The target is a polyketide cyclase from Sphingomonadaceae, with the sequence: MTKWIFKTKSKGDVEIEWTYDDEAFVRTTGSPPELIGSMTFMHIEGAGHQDDDHFLVTNMYLDGPNGTGAYLKQGIGREIIRCMSLPVTFHADDGNRQDDGGHLTGDGPAFATKMVKEGLAFWEEGEA

The starting design is a 68-residue minibinder: MRVKYQLDVYIKMGDLWKLVNIITFYVEAEKDKKEARRKAKEVKREVIQKYVEQGYDGNVFVQLKVLN

The predicted pose of the binder on its target:
């Protein structure tokens, strides 16, 4: 289990927790901690080689306590992706619900595009 | 059938993945596109192994694409 502190751009510190259930939880550092949001993944097993494995983002909600958006654009999603032990992929937004249950809403598609453009993430390969 | 594929090879440099090679190839499949894709994945695995042997273990990622 991995926990670390990330210094946001303008909202102070947050705690990021990576769990063995392929989820990252983000909380305030106060007492009691408040849930800011989460990023969840599906581990995509490679074609018989460990270096082919990657994480597909299936849900991302980083809206802050009470869904107010207070922690948006603070670098939290980028930090989670930067620290991942495997490559990270997103579904390209095509307006359709994905068969694996993956779904990005709100600012998620713009965030995914930025991460791919910056070289931090990839678009998920489709099956032919 | 003959299907054309592309492998995009990325190496992690610091925090960022950088494209360092693009490999195109054909696969012959008698049955269907699923057979072709399985064979293409074997090629992908061989390419990954070559980069691993060169010291890129844990720092290589290869994406397979079908070309029209």
């Amino acid at each position: 289990m991995t926990k670390w502190i990330f210094k946001t751009k303008s909202k102070g510190d947050v705690e990021i927790e990576w769990t063995y259930d392929d989820e990252a939880f983000v909380r305030t550092t106060g007492s009691p901690p408040e849930l800011i949001g989460s990023m969840t993944f599906m581990h995509i097993e490679g074609a018989g080689h460990q270096d082919d494995d990657h994480f597909l983002v299936t849900n991302m909600y980083l809206d802050g306590p009470n869904g107010t958006g207070a922690y948006l654009k603070q670098g939290i999603g980028r930090e989670i992706i930067r620290c991942m032990s495997l490559p990270v992929t997103f579904h390209a937004d095509d307006g359709n619900r994905q068969d694996d249950g993956g779904h990005l809403t709100g600012d998620g598609p713009a965030f995914a595009t930025k991460m791919v453009k910056e070289g931090l993430a990839f678009w998920e390969e489709g099956e032919a | 059938m003959r299907v054309k594929y592309q492998l995009d090879v990325y190496i992690k440099m610091g925090d960022l993945w950088k494209l360092v090679n693009i490999i195109t190839f054909y696969v012959e499949a008698e049955k269907d596109k699923k057979e072709a894709r399985r064979k293409a994945k074997e090629v992908k695995r061989e390419v990954i192994q070559k980069y691993v042997e060169q010291g890129y273990d844990g720092n290589v990622f290869v994406q397979l694409k079908v070309l029209n």

The site combines a hydrophobic patch, formed by target Pro87, Leu120 and Phe122, with a polar stretch that includes target His49, Asp51 and Asp52. The binder lays its strands against the patch and its first helix along the polar stretch. All structures and binding changes here are computed, not measured, and reflect a model's assessment of each variant's interface.

## Round 1: Position 63

The replacement p.Gln63Phe is predicted to make the starting design bind worse. Binder Gln63, on the third strand, rests against target Phe122 and Glu125 and hydrogen-bonds to the backbone of target Trp123. The variant cannot be placed reliably on the target, so its contacts are unknown, but a rigid ring may fit poorly where a slender amide sits. The starting design remains the current lead.

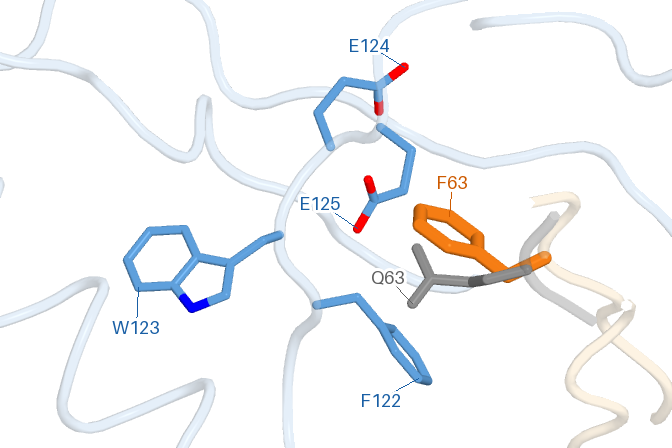
The p.Gln63Phe site, with the old side chain in gray, the new one in orange, and target Phe122 through Glu125 in blue. Each close-up shows one of several predicted models, with close polar atoms joined by dashes; a bond that most other predictions lack is treated as absent in the text.

## Round 2: Position 61

The model flags p.Phe61Thr for a possible loss of affinity. Binder Phe61, also on the third strand, lies against target His54, Pro87 and Phe122. No dependable binding arrangement emerges with threonine, which is probably too small and polar to span these three rings. Phenylalanine stays.

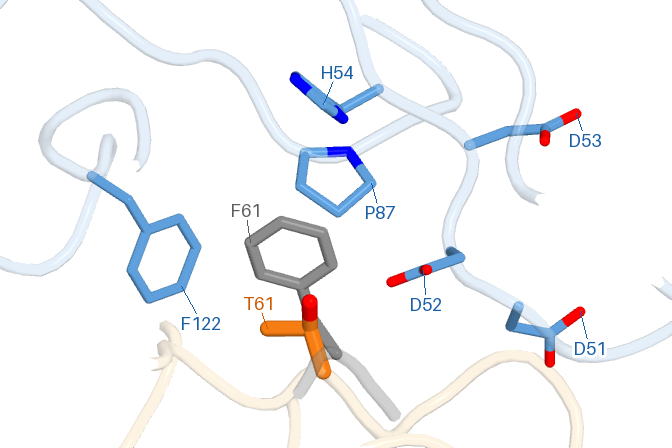
The p.Phe61Thr site with nearby target residues, including His54, Pro87 and Phe122.

## Round 3: Positions 12, 17 and 61

In the calculations, p.Lys12Tyr + p.Trp17Asn + p.Phe61Tyr greatly weakens binding. In the current lead, binder Lys12 on the first strand grazes target Met84. Binder Trp17 on the second strand joins Phe61 in covering target Pro87 and Phe122, and its backbone hydrogen-bonds to that of target Gly119.

The variant's position is uncertain. Losing the broad tryptophan ring is a plausible cause, but the three effects cannot be separated. None of the replacements is kept.

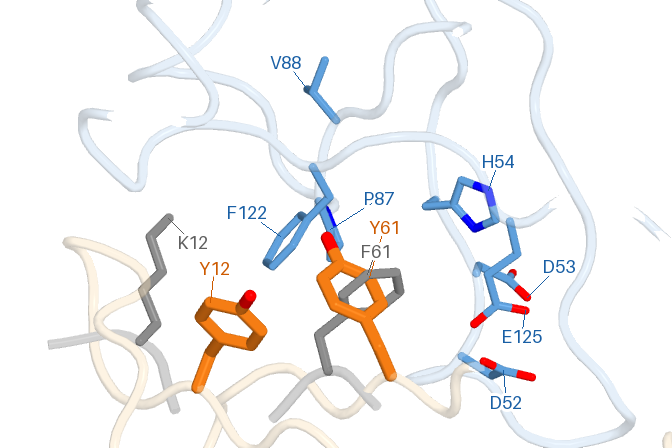
The p.Lys12Tyr + p.Phe61Tyr sites, with the variant overlaid on the earlier design's pose, near target His54, Pro87 and Phe122.

## Round 4: Position 15

Introducing p.Asp15Trp pushes predicted binding downward. Binder Asp15 sits in a loop, where it leans on target Arg82 and forms a salt bridge with it. Tryptophan removes the charge and adds considerable bulk, and either could contribute, since the variant yields no trustworthy complex to inspect. The current lead stands.

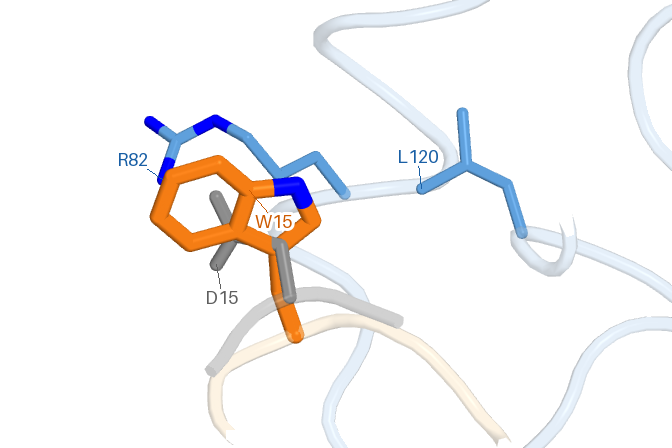
The p.Asp15Trp site beside target Arg82 and Leu120.

## Round 5: Position 16

For p.Leu16Gly, the computed verdict is detrimental. Binder Leu16, on the second strand, makes a hydrophobic contact with target Leu120. The glycine variant has no well-defined placement. Glycine offers no side chain to bury and tends to loosen strands, both reasonable explanations. Leucine is retained.

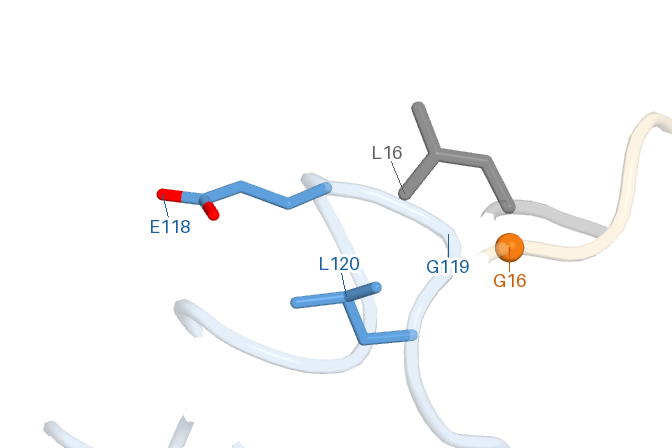
The p.Leu16Gly site beside target Glu118, Gly119 and Leu120.

## Round 6: Positions 15, 45 and 57

With p.Asp15Pro + p.Arg45Lys + p.Asp57Gln, the design is expected to bind about as well as before. Binder Pro15 still rests on target Arg82, without the salt bridge. On the binder's helix, Arg45 had hydrogen-bonded to the backbone of target Ala47, whereas lysine only brushes target Ala47 and His49. Binder Gln57 removes a negative loop charge near target Asp51 and scarcely touches that residue, and binder Val60 loses its contact with it.

Relief of repulsion may offset the losses, or each change may matter little. The salt bridge appears dispensable in this combination, which suggests bulk as the difficulty with tryptophan in round 4. The set is not carried forward.

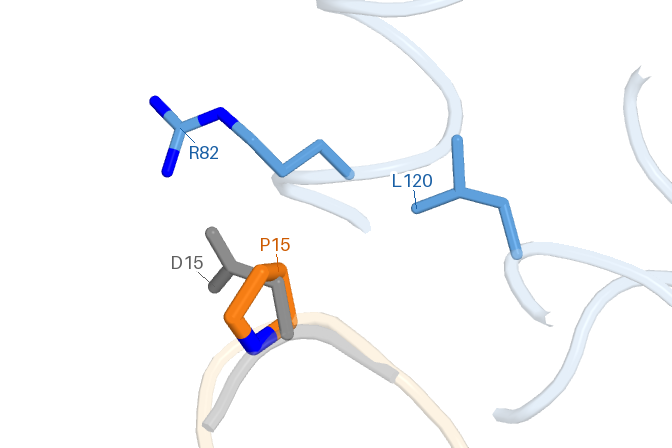
The p.Asp15Pro site beside target Arg82 and Leu120.

## Round 7: Position 45

The prediction for p.Arg45Phe signals a large gain in affinity. Binder residue 45 gives up its hydrogen bond to target Ala47 and instead settles against target Gly48, His49 and Asp52. A flat ring can cover the exposed backbone at a glycine and lie beside a histidine, which may explain why it suits this surface better than flexible arginine or lysine.

Elsewhere, binder Arg37 gains a salt bridge to target Glu125 and a hydrogen bond to the backbone of target Gly126. Binder Ile48 parts from target Asp52, and binder Gln63 from target Glu125. The variant becomes the current lead.

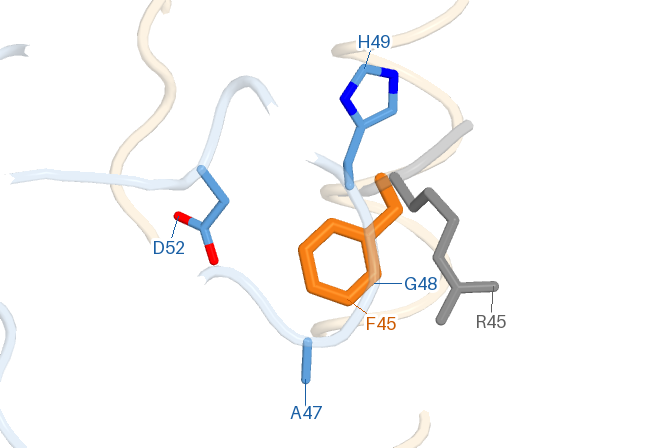
The p.Arg45Phe site with target Ala47, Gly48, His49 and Asp52.

## Round 8: Positions 6, 59 and 65

The combination p.Gln6Glu + p.Asn59Leu + p.Lys65Glu is predicted to strengthen binding. These binder positions lie on the first strand, a loop and the third strand, respectively, and none touches the target consistently before or after. Meanwhile, binder Gln63 loses its hydrogen bond to target Trp123. The contacts do not explain the gain, and no single replacement can be credited. All three enter the current lead.

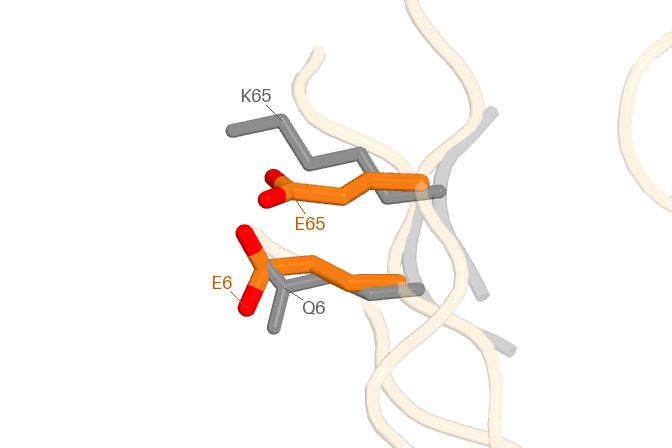
The p.Gln6Glu + p.Lys65Glu sites, with no target residue near enough to be drawn.

## Round 9: Position 33

Making p.Lys33Asn moves computed binding upward. In this binder loop, lysine has no lasting contact with the target, and asparagine just reaches target Ala128. Binder Arg37 loses its salt bridge to target Glu125 and its contacts with target Glu127. So faint a new contact does not readily account for the improvement. Asn33 joins the current lead.

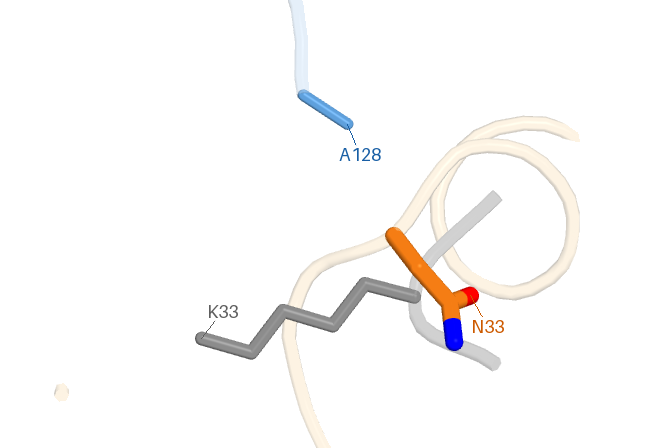
The p.Lys33Asn site near target Ala128.

## Round 10: Position 17

The model judges p.Trp17Ile strongly detrimental. Binder Trp17 covers target Pro87 and Phe122 while pairing its backbone with target Gly119, and with isoleucine no convincing complex is found. Hydrophobicity alone therefore seems insufficient. The breadth of the indole ring probably matters, a reading that also fits the asparagine in round 3. Tryptophan stays.

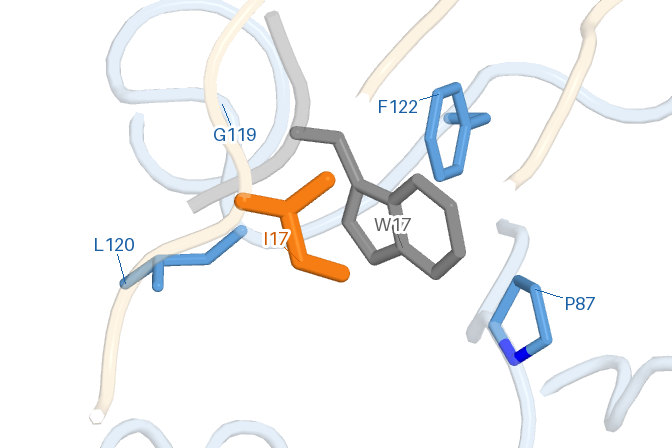
The p.Trp17Ile site with target Pro87, Gly119, Leu120 and Phe122.

## Round 11: Position 41

With p.Lys41Thr, the design is expected to bind worse. Binder Lys41, on the helix, lightly touches target Glu125, whereas threonine makes no persistent contact. Binder Gln63 regains its hydrogen bond to target Trp123. A long, positive side chain may help by attracting this acidic part of the target even without close packing. The replacement is dropped.

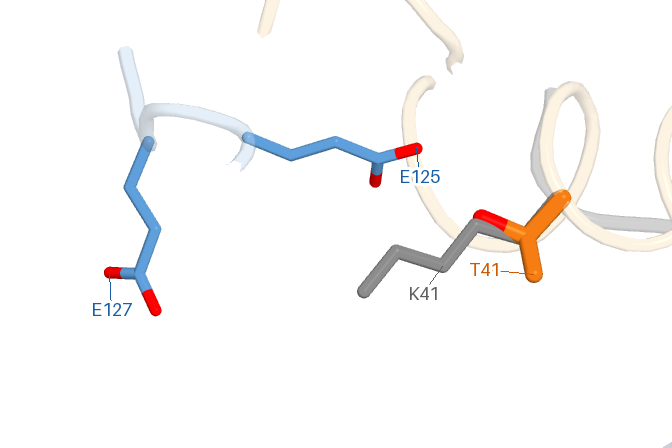
The p.Lys41Thr site near target Glu125 and Glu127.

## Round 12: Position 60

The model flags p.Val60Leu for a large possible loss of affinity. Binder Val60, on the third strand, sits against target Asp51, while leucine only skims target Asp51 and Pro87. The changes spread: binder Phe45 leaves target Gly48, binder Arg37 loses its hydrogen bond to target Gly126, and binder Asp57 is no longer near target Asp51. Binder Gln63 again bonds to target Trp123.

Compact, β-branched valine favors strands, and the longer leucine may shift how the binder is seated. Valine is kept.

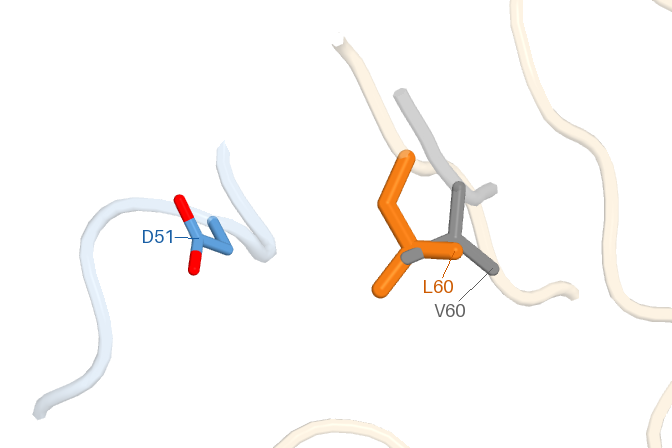
The p.Val60Leu site beside target Asp51.

## Round 13: Positions 10, 16 and 60

In the calculations, p.Tyr10Ser + p.Leu16Asn + p.Val60Arg weakens binding sharply. Binder Tyr10, on the first strand, normally meets target Phe122, while binder Leu16 and Val60 meet target Leu120 and Asp51. The variant cannot be positioned with any certainty. It plausibly strips cover from the hydrophobic patch and crowds position 60, although each replacement's share is unknown. None is adopted.

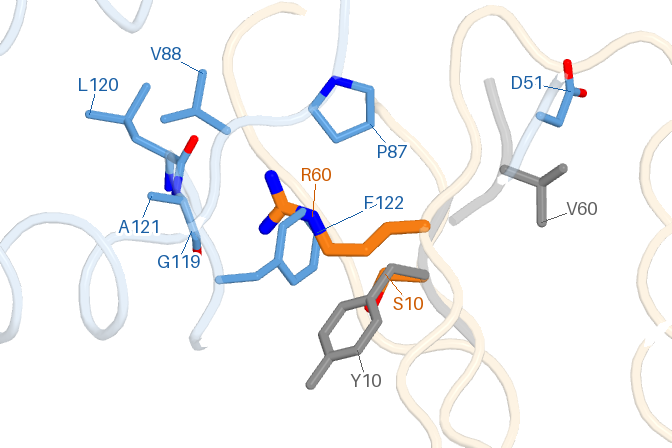
The p.Tyr10Ser + p.Val60Arg sites, with the variant overlaid on the earlier design's pose, near target Asp51, Pro87 and Phe122.

## Round 14: Position 63

Introducing p.Gln63Tyr drives predicted binding steeply downward. In the current lead, binder Gln63 rests on target Phe122, and tyrosine leaves the complex unresolved. Both aromatic residues tried here thus fare poorly. Because the current lead already lacks the hydrogen bond to target Trp123, excess bulk is a likelier shared cause than loss of that bond. Glutamine remains.

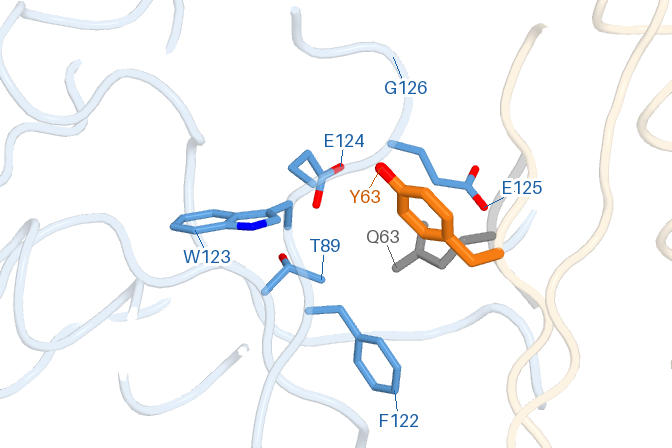
The p.Gln63Tyr site with target Thr89 and Phe122 through Gly126.

## Round 15: Position 13

For p.Met13Thr, the computed effect is inconsequential. Neither side chain at this position on the binder's first strand engages the target steadily, which is consistent with so little change. The current lead keeps methionine.

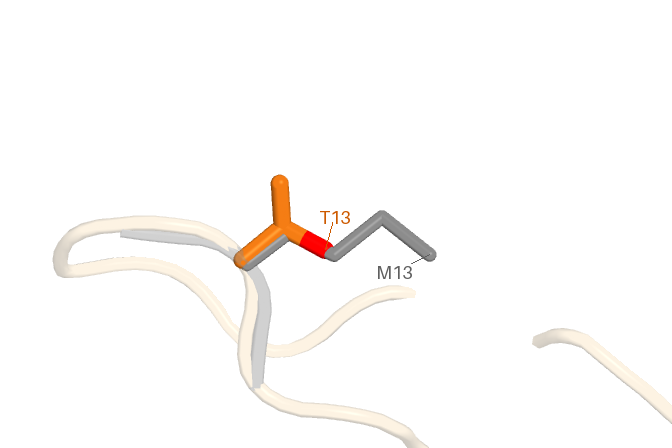
The p.Met13Thr site, with no target residue near enough to be drawn.

## Round 16: Position 16

Applied to the current lead, p.Leu16Gly is again predicted to make binding worse. This time the contacts can be read: binder Gly16 only grazes target Gly119 and Leu120, where leucine lies firmly against the latter. The hydrogen bond from binder Gln63 to target Trp123 returns without making up the difference. This supports lost hydrophobic contact as an explanation for round 5, and leucine stays.

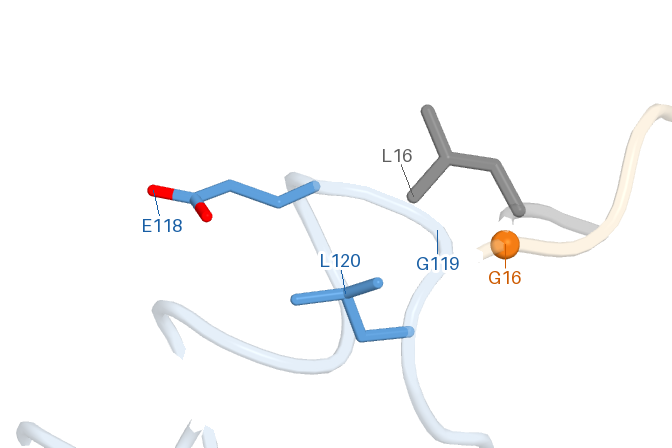
The p.Leu16Gly site with target Glu118, Gly119 and Leu120.

## What the predictions favor

The best design overall comes from round 9 and carries p.Gln6Glu + p.Lys33Asn + p.Arg45Phe + p.Asn59Leu + p.Lys65Glu. It is predicted to bind far better than the starting design, and its interface is modelled with confidence.

Its sequence is: MRVKYELDVYIKMGDLWKLVNIITFYVEAEKDNKEARRKAKEVKFEVIQKYVEQGYDGLVFVQLEVLN

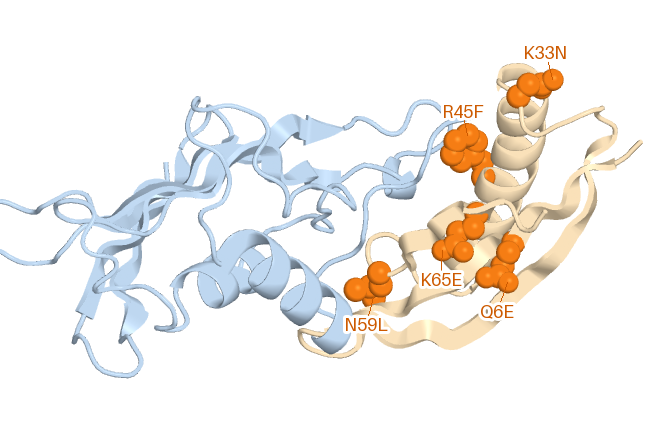
The whole final complex, with the target in pale blue, the binder in pale orange, and side chains that differ from the start as orange spheres.

The predictions favor a binder that covers the target's Pro87, Leu120 and Phe122 with large nonpolar side chains. Binder Trp17, Phe61 and Leu16 each have support from single replacements, while Tyr10 is tested only in combination. On the helix, the clearest gain comes from an aromatic ring at binder position 45, lying against target Gly48, His49 and Asp52.

Around these anchors, the model prefers the binder's compact Val60, slender Gln63 and positive Lys41. It also favors binder Asn33 and the group of Glu6, Leu59 and Glu65, for reasons the contacts leave open. Individual polar links seem more negotiable, since some disappear in variants predicted to bind as well or better. The binder changes to avoid are smaller side chains at 16, 17 or 61, longer ones at 60, aromatic rings at 63, tryptophan at 15 and threonine at 41.